# Fitting a minibinder to an RHS repeat-associated core domain

The starting design was a 75-residue minibinder for which modelling found no dependable position on its target, an RHS repeat-associated core domain-containing protein from Enterobacterales. All structures and binding outcomes here were computed, and none came from an assay.

Target sequence: MFRYYDPDSGRFTQQDPTGLAGGINLYQYAPNALGWVDPWGLSKTCKDPSKEATKWQGPGNDDYPGIDVYKNRRLKKGTILYALYPNGNQQPSYTVTFPTLLKYCENPLGYHQGLQVKLDPRWPIRIQVRAFYVSQDIDVAYGRAAANKLYGEGGELQFFIPEESRHLLKPGKILNI

Starting design: DILSLLPIDDEVIEEFRSAAQMLAEGKDEDDPSFRKAFQKAFKKAMKQMKKEGMSDETIYENINALFQYLLKKLQ

The predicted pose of the binder on its target:
């Protein structure tokens, strides 16, 4: 069984000191409006990122008739995420973490199937991702791509960045999957 | 190489690969030569990742994911 390195002790431990193994615990919910409250966070966050994440899903959409389940979450500054590259406006919308990418090393088709990305027959399958660094805390949606099995088995966790927050993700390296 | 998506030098990735090789060859995690090699690579990676603005939590997750990946490729 893999153990997690703890730099404070200099030893490997049975417990993940970050709570992030498996890609599910990437951020803490900010529970305490009672203590010290970040006023900009209360006034500047997208009110419902999960609604925006499913805006183009549903029975009336031929491409994505299934509606995925998202939960709203706050991502911390310094989180790194990856999005398929290229994309037309070069701002990320649906993103994954590094552990998710590692499942699909040299397997871009598997990546598309795990995220249920519709392939566009006018273009080659995208084989690259771009890294993005979260430059300040933002509210996002997170959920599994699962409702549109015609594009693949799905099941991979993704983070949807609402349009008004995408400028807060700083672009980094582009590399092949 | 997908590991190049992390903002660390290829030299540091190779230092992690050498440490992974020690475990694959039968050393345990408490072996002083392994601990020294791993801690040296970790310190360099931490410095480079922090320079790029990564949080401690993201750094720990990504380095542990990198090392687990390297161990799997050696098996």
């Amino acid at each position: 069984m893999f153990r997690y390195y703890d730099p404070d002790s200099g030893r490997f431990t049975q417990q993940d000191p970050t709570g992030l193994a498996g890609g599910i615990n990437l951020y803490q919910y900010a529970p305490n409006a009672l203590g010290w409250v970040d006023p900009w966070g209360l006034s500047k966050t997208c009110k419902d990122p999960s609604k925006e994440a499913t805006k183009w899903q549903g029975p009336g959409n031929d491409d994505y008739p299934g509606i995925d389940v998202y939960k709203n979450r706050r991502l911390k500054k310094g989180t790194i995420l990856y999005a398929l590259y290229p994309n037309g406006n070069q701002q990320p919308s649906y993103t994954v973490t590094f552990p998710t990418l590692l499942k699909y090393c040299e397997n871009p088709l598997g990546y598309h199937q795990g995220l249920q990305v519709k392939l566009d027959p006018r273009w080659p399958i995208r084989i690259q991702v771009r890294a993005f660094y979260v430059s300040q805390d933002i509210d996002v949606a997170y959920g599994r791509a699962a409702a549109n099995k015609l594009y693949g088995e799905g099941g991979e966790l993704q983070f949807f960045i609402p349009e008004e927050s995408r400028h807060l993700l700083k672009p980094g390296k582009i590399l092949n999957i | 190489d997908i590991l190049s998506l992390l903002p660390i030098d290829d030299e540091v990735i190779e230092e992690f690969r050498s440490a992974a090789q020690m475990l694959a060859e039968g050393k345990d995690e408490d072996d002083p030569s392994f601990r020294k090699a791993f801690q040296k690579a970790f310190k360099k990676a931490m410095k480079q990742m922090k320079k790029e603005g990564m949080s401690d939590e993201t750094i720990y997750e990504n380095i542990n994911a990198l090392f687990q990946y390297l161990l799997k490729k050696l098996q």

Each step made one or more swaps in the incumbent, the best binder design up to that point, and compared the variant with it.

## The binder's loops and helices

Step 1 swapped leucine 6 to phenylalanine, glutamine 39 to methionine and methionine 54 to phenylalanine. In predicted binding, the advantage went to the incumbent. Positions 6 and 54 lay in loops and position 39 in helix 2. Despite the extra hydrophobic surface, the binder still had no settled placement.

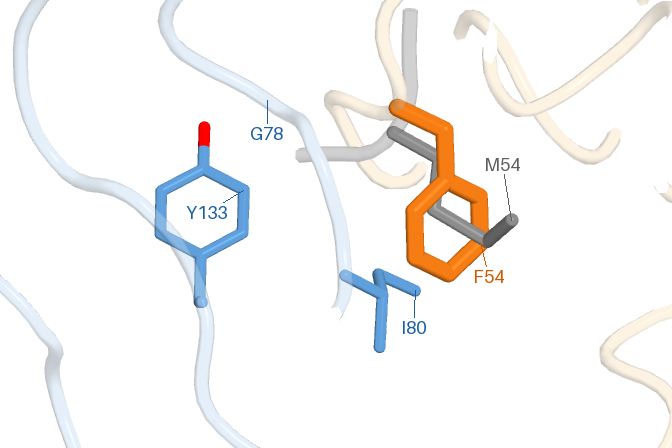
Methionine 54 to phenylalanine near target Gly78, Ile80 and Tyr133, with the old side chain gray, the new one orange and the target's residues blue. Dashes in these pictures mark polar contacts in a single prediction; the text goes by what most predictions agree on, which may be fewer bonds.

Step 2 swapped leucine 3 to valine, serine 4 to arginine and asparagine 62 to glycine. So edited, the binder was expected to bind less strongly. The first two swaps lay in the N-terminal loop, and the glycine may have destabilized helix 3, but no reliable contacts were available to explain the loss.

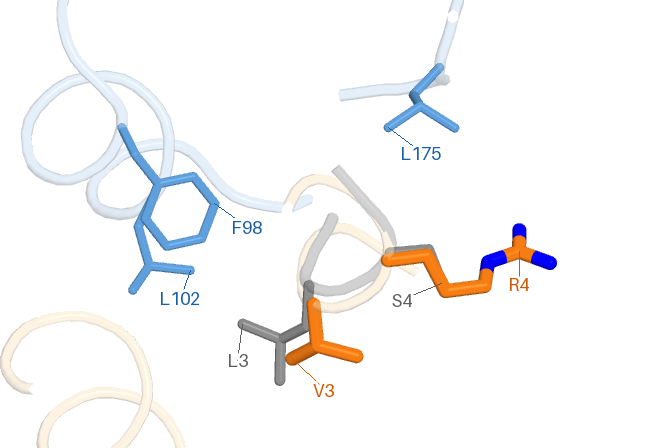
Serine 4 to arginine and leucine 3 to valine, with target Phe98, Leu102 and Leu175.

Step 3 swapped phenylalanine 34 to threonine. Set against the incumbent, the variant was a weaker predicted binder. Helix 2 had traded an aromatic ring for a small, branched side chain less suited to helices, and the binder's position remained uncertain.

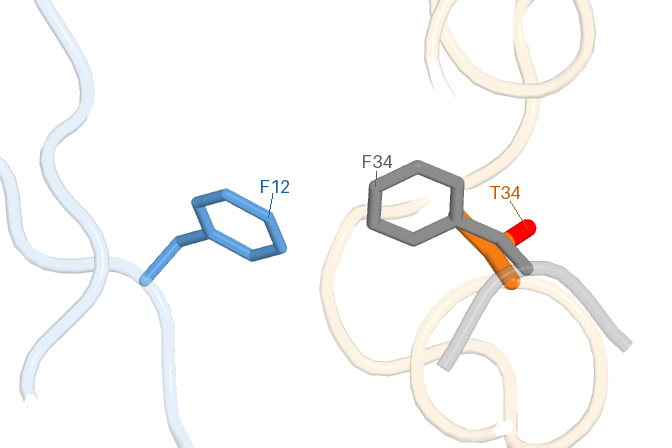
Phenylalanine 34 to threonine, with target Phe12.

Step 4 swapped leucine 6 to alanine in the N-terminal loop, and phenylalanine 38 to tyrosine and glutamate 52 to aspartate in helix 2. With these in place, modelled binding fell. Again there was no trustworthy interface to interpret, and the starting design stayed.

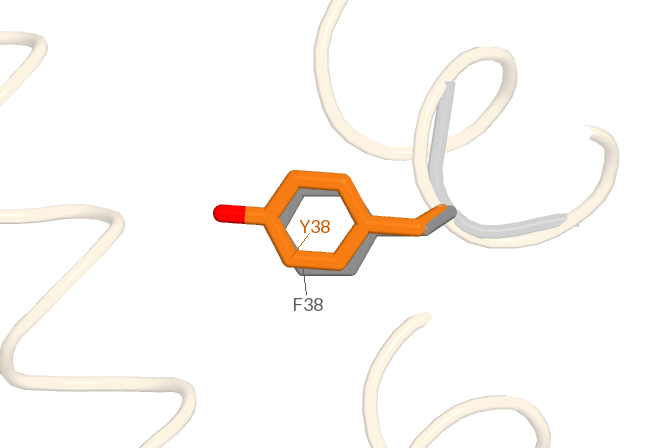
Phenylalanine 38 to tyrosine, with the old binder laid onto the new pose and no target residue near enough to draw.

## The target-facing side of helix 3

Step 5 altered the binder by swapping tyrosine 60 to lysine. Its predicted grip tightened greatly, and the variant became the incumbent. The binder now had a definite position, with its Lys60 against the target's Pro7. That proline is flanked by Asp6 and Asp8, so a flexible, positively charged side chain probably suited this acidic turn better than a neutral ring.

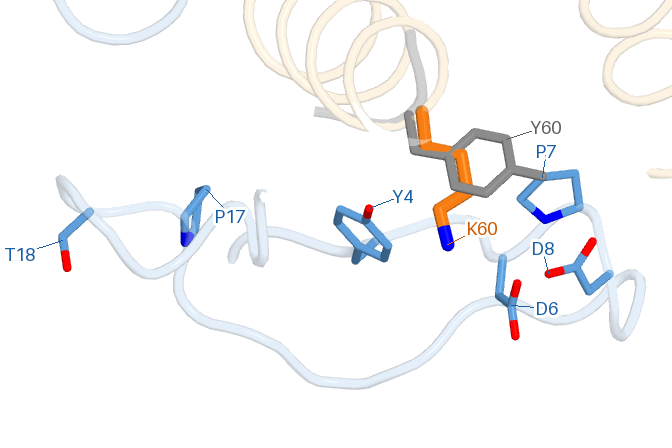
Tyrosine 60 to lysine, with target Tyr4, Asp6, Pro7 and Asp8.

Step 6 swapped asparagine 62 to tryptophan and alanine 65 to methionine, which made computed binding far weaker. The binder's Asn62 had rested on target Phe98, and its Ala65 on target Pro99. Afterwards the binder could no longer be placed reliably. The larger side chains may not have fitted, though neither swap was tested alone.

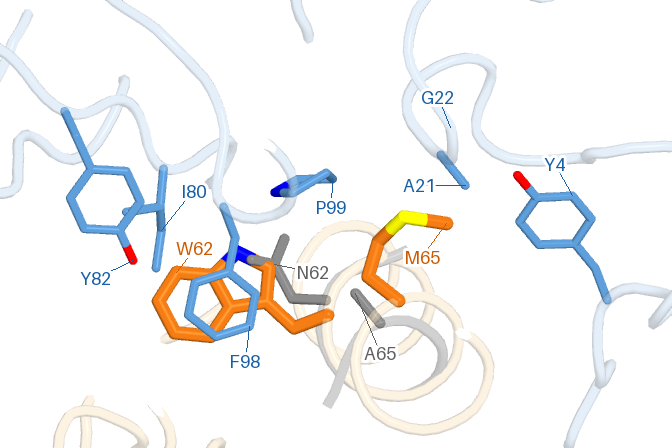
Asparagine 62 to tryptophan and alanine 65 to methionine, with target Tyr82, Phe98 and Pro99.

Step 7 swapped glutamate 61 to leucine and tyrosine 69 to phenylalanine. The predicted advantage went to the variant by a wide margin, and both swaps were carried forward. Glu61 had touched target Gly23 and Ile24 and hydrogen-bonded to the glycine's backbone, whereas Leu61 lay among target Leu20, Ala21, Thr97 and Pro99. Phe69 kept the tyrosine's partners, target Leu102 and Cys105. Both swaps plausibly removed polar groups from largely nonpolar surroundings, but their contributions could not be separated.

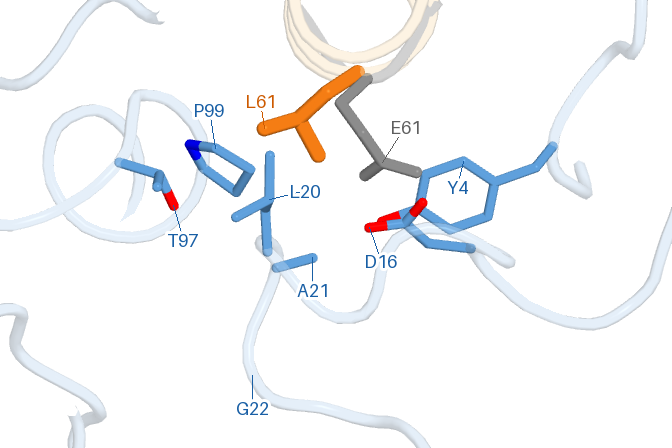
Glutamate 61 to leucine, with target Leu20, Ala21, Thr97 and Pro99.

## The target's N-terminal hairpin and the surfaces beyond it

Step 8 swapped glutamate 29 to aspartate and phenylalanine 67 to leucine. The resulting binder was predicted to bind less strongly. In its loop, Asp29 preserved the salt bridge to target Arg3, while Leu67 in helix 3 newly reached target Phe12. The binder's Met46 left target Pro7, but the contacts offered no clear cause.

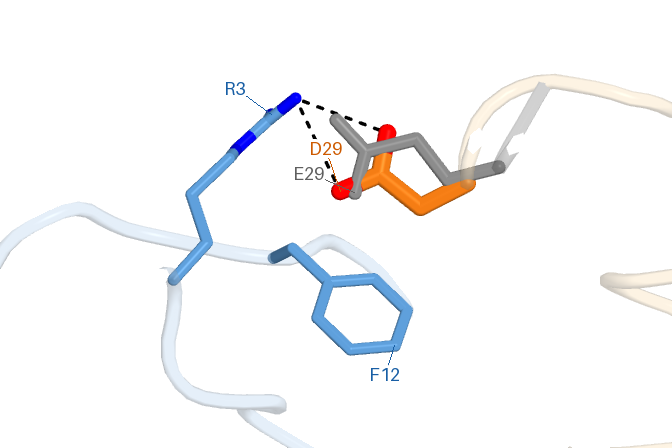
Glutamate 29 to aspartate, with target Arg3 and Phe12.

Step 9 swapped leucine 61 to phenylalanine. The variant was modelled as roughly equivalent to the incumbent, so leucine stayed. The ring kept target Leu20, Thr97 and Pro99 and lost Ala21. This helix 3 site seemed to accept either hydrophobic side chain without rewarding extra bulk.

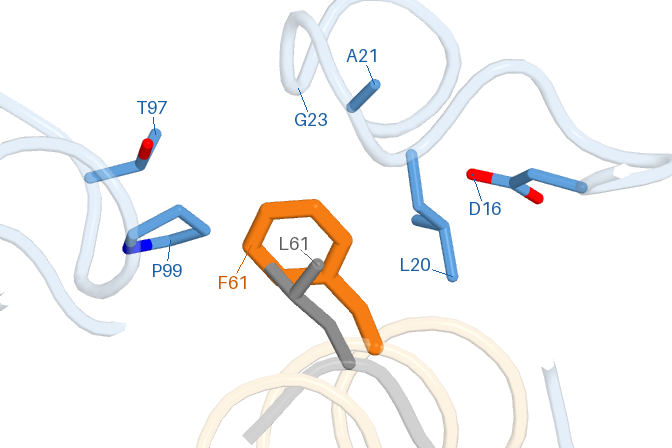
Leucine 61 to phenylalanine, with target Leu20, Ala21, Thr97 and Pro99.

Step 10 swapped isoleucine 2 to serine, phenylalanine 34 to alanine and glutamine 68 to glutamate. With these in place, predicted binding fell steeply. Ile2 had nestled against target Leu101, Leu102, Cys105 and Leu175, while Phe34 had met target Phe12 and Gln68 target Phe2. The variant had no dependable placement, perhaps because separate anchors were disturbed at once.

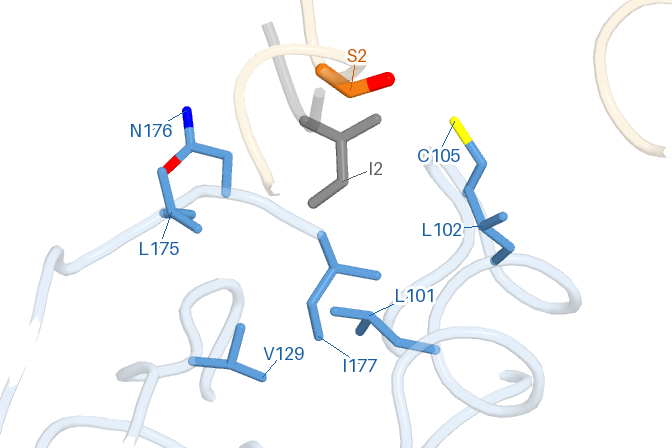
Isoleucine 2 to serine, with target Leu101, Leu102, Cys105 and Leu175.

Step 11 altered helix 2 by swapping phenylalanine 42 to tyrosine, and the modelled grip loosened. Both rings lay on target Tyr5 and Pro7. Although some contacts appeared elsewhere, the binder's Met46 lost target Pro7 and its Lys60 lost a salt bridge to target Asp8. Accommodating the hydroxyl may have shifted the binder on the acidic turn.

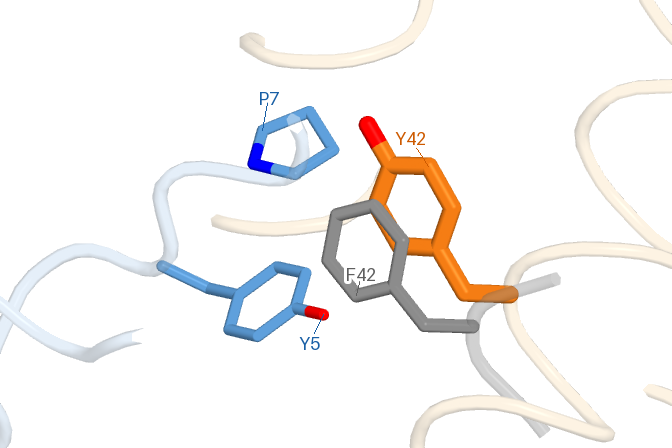
Phenylalanine 42 to tyrosine, with target Tyr5 and Pro7.

Step 12 swapped glutamate 29 to valine, serine 55 to tyrosine and lysine 73 to asparagine, which made predicted binding much weaker. The salt bridges from Glu29 to target Arg3 and from Lys73 to target Glu106 disappeared. In the loop before helix 3, Tyr55 touched target Lys76, Gly78 and Thr79 but lacked the serine's backbone hydrogen bond to Gly78. The new packing apparently could not replace these polar links.

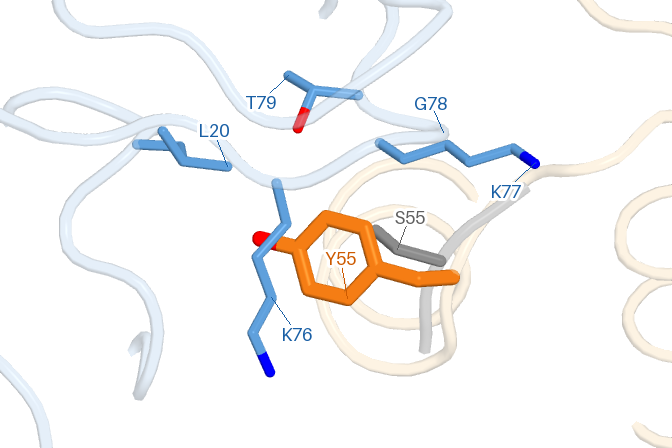
Serine 55 to tyrosine, with target Lys76, Gly78 and Thr79.

Step 13 swapped glutamate 29 to alanine, phenylalanine 38 to histidine and phenylalanine 69 to methionine. The computed advantage lay heavily with the incumbent. Ala29 could not pair with target Arg3, His38 put a more polar ring on target Tyr5 and Phe12, and Met69 kept target Leu102 but lost Cys105. Any of these could have contributed.

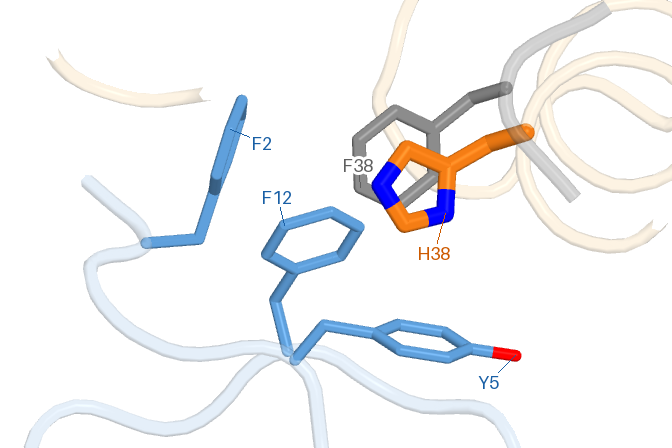
Phenylalanine 38 to histidine, with target Phe2, Tyr5 and Phe12.

Step 14 swapped phenylalanine 38 to tryptophan. With this change, the binder was expected to bind far less strongly. Trp38 still met target Tyr5 and Phe12, but the binder's Met46, Lys60 and Leu61 lost their respective links to target Pro7, Asp8 and Thr97. The larger ring probably kept its own partners at the cost of displacing others.

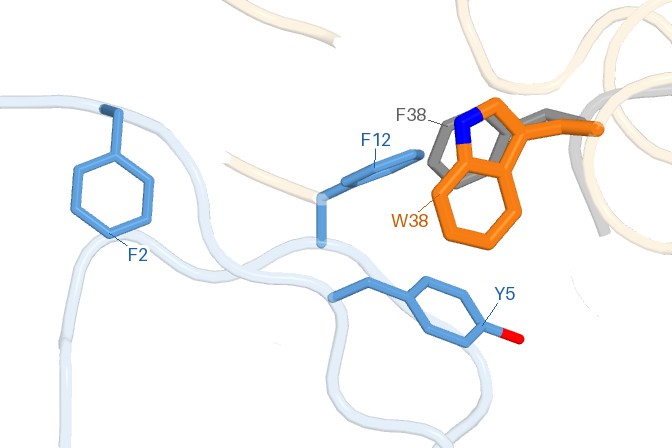
Phenylalanine 38 to tryptophan, with target Phe2, Tyr5 and Phe12.

## The patch around target Leu102 and Cys105

Step 15 swapped isoleucine 2 to methionine. Compared with the incumbent, this was a far weaker predicted binder. Methionine retained the isoleucine's partners and added target Ile177, yet the binder's Leu5 lost target Val129 and its Lys73 parted from target Glu106. A compact, branched shape seemed to matter more here than reach.

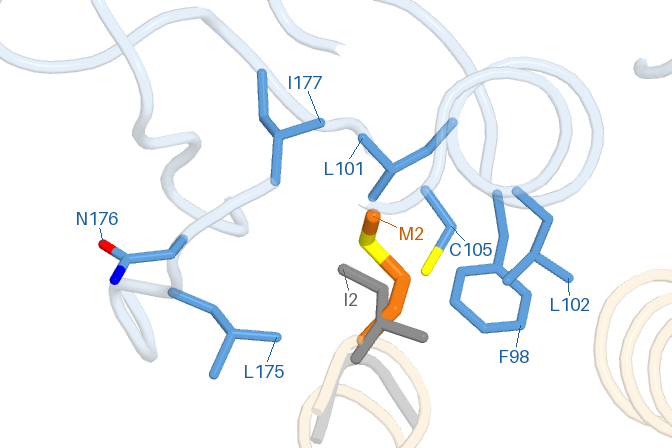
Isoleucine 2 to methionine, with target Leu101, Leu102, Cys105, Leu175 and Ile177.

Step 16 swapped phenylalanine 69 to leucine. With it in place, computed binding fell sharply. Like the methionine tried earlier at this helix 3 position, leucine touched target Leu102 but not Cys105. Tyrosine and phenylalanine had each reached both, suggesting that an aromatic ring was needed to span the patch.

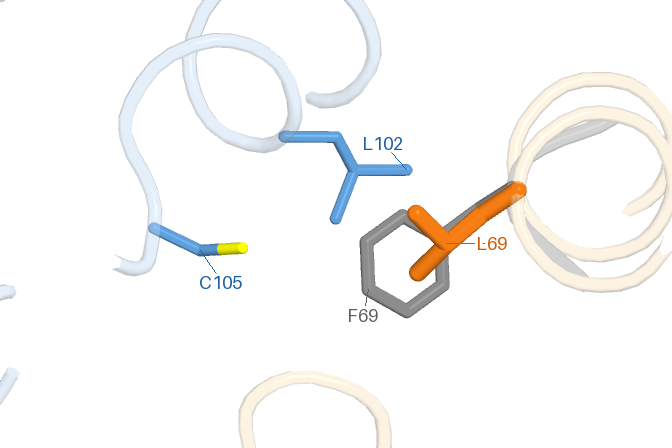
Phenylalanine 69 to leucine, with target Leu102 and Cys105.

## Around target Phe2 and Ile80

Step 17 altered helix 3 by swapping leucine 71 to valine. The predicted grip stayed about as it was, and the swap was not kept. Leucine had made no consistent contact, whereas valine touched target Phe2. Elsewhere the binder's Ser4 lost a backbone hydrogen bond to target Lys173, so gains and losses may have cancelled.

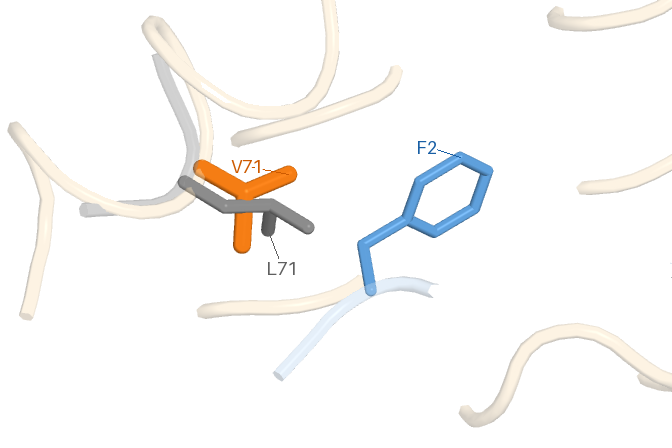
Leucine 71 to valine, with target Phe2.

Step 18 swapped lysine 27 to isoleucine, glutamine 48 to glutamate and methionine 54 to valine. Together they made modelled binding stronger and were kept. Loop position 27 and helix 2 position 48 had no lasting target contact before or after. Met54 had touched target Ile80, and Val54 also reached target Tyr133, as the binder's Pro7 now did. A closer loop fit against these strands was a plausible cause, but the valine was never tested alone.

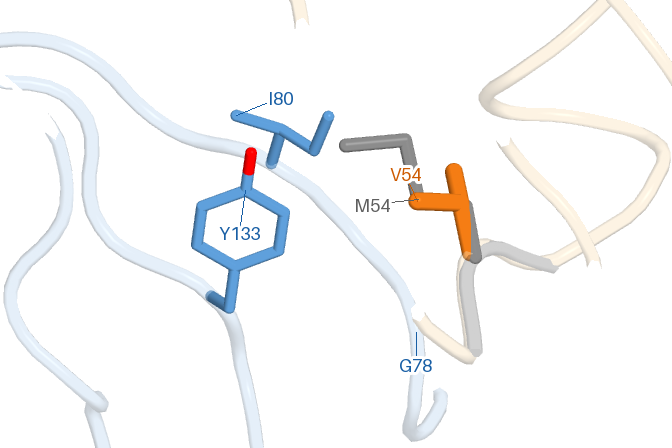
Methionine 54 to valine, with target Gly78, Ile80 and Tyr133.

## The whole interface

The best design came from step 18 and was predicted to bind far better than the start, through a confidently modelled interface. Its new residues were Ile27, Glu48, Val54, Lys60, Leu61 and Phe69.

Final design: DILSLLPIDDEVIEEFRSAAQMLAEGIDEDDPSFRKAFQKAFKKAMKEMKKEGVSDETIKLNINALFQFLLKKLQ

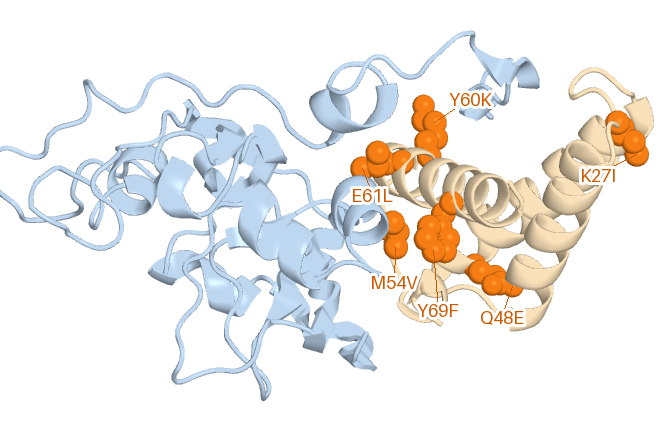
The whole final complex, with the target pale blue, the binder pale orange and the side chains that differ from the start as orange spheres.

The predictions favored well-fitted hydrophobic side chains supported by complementary charges. The clearest single gain was lysine at binder position 60, which in the final design formed salt bridges with target Asp6 and Asp8. The binder's Glu29 and Lys73 paired with target Arg3 and Glu106, though neither was varied alone.

Among the binder's nonpolar positions, the predictions favored leucine or phenylalanine at 61, against target Thr97 and Pro99. They favored isoleucine at 2 and phenylalanine at 69 over target Leu102 and Cys105, and phenylalanines at 38 and 42 across target Tyr5, Pro7 and Phe12.

They argued against tryptophan at binder position 38, tyrosine at 42, methionine at 2 and leucine at 69, and against enlarging 62 and 65 together. Several of these swaps kept their local contacts while others came apart, so the favored side chain appeared to be one that filled its site without disturbing the rest of the interface.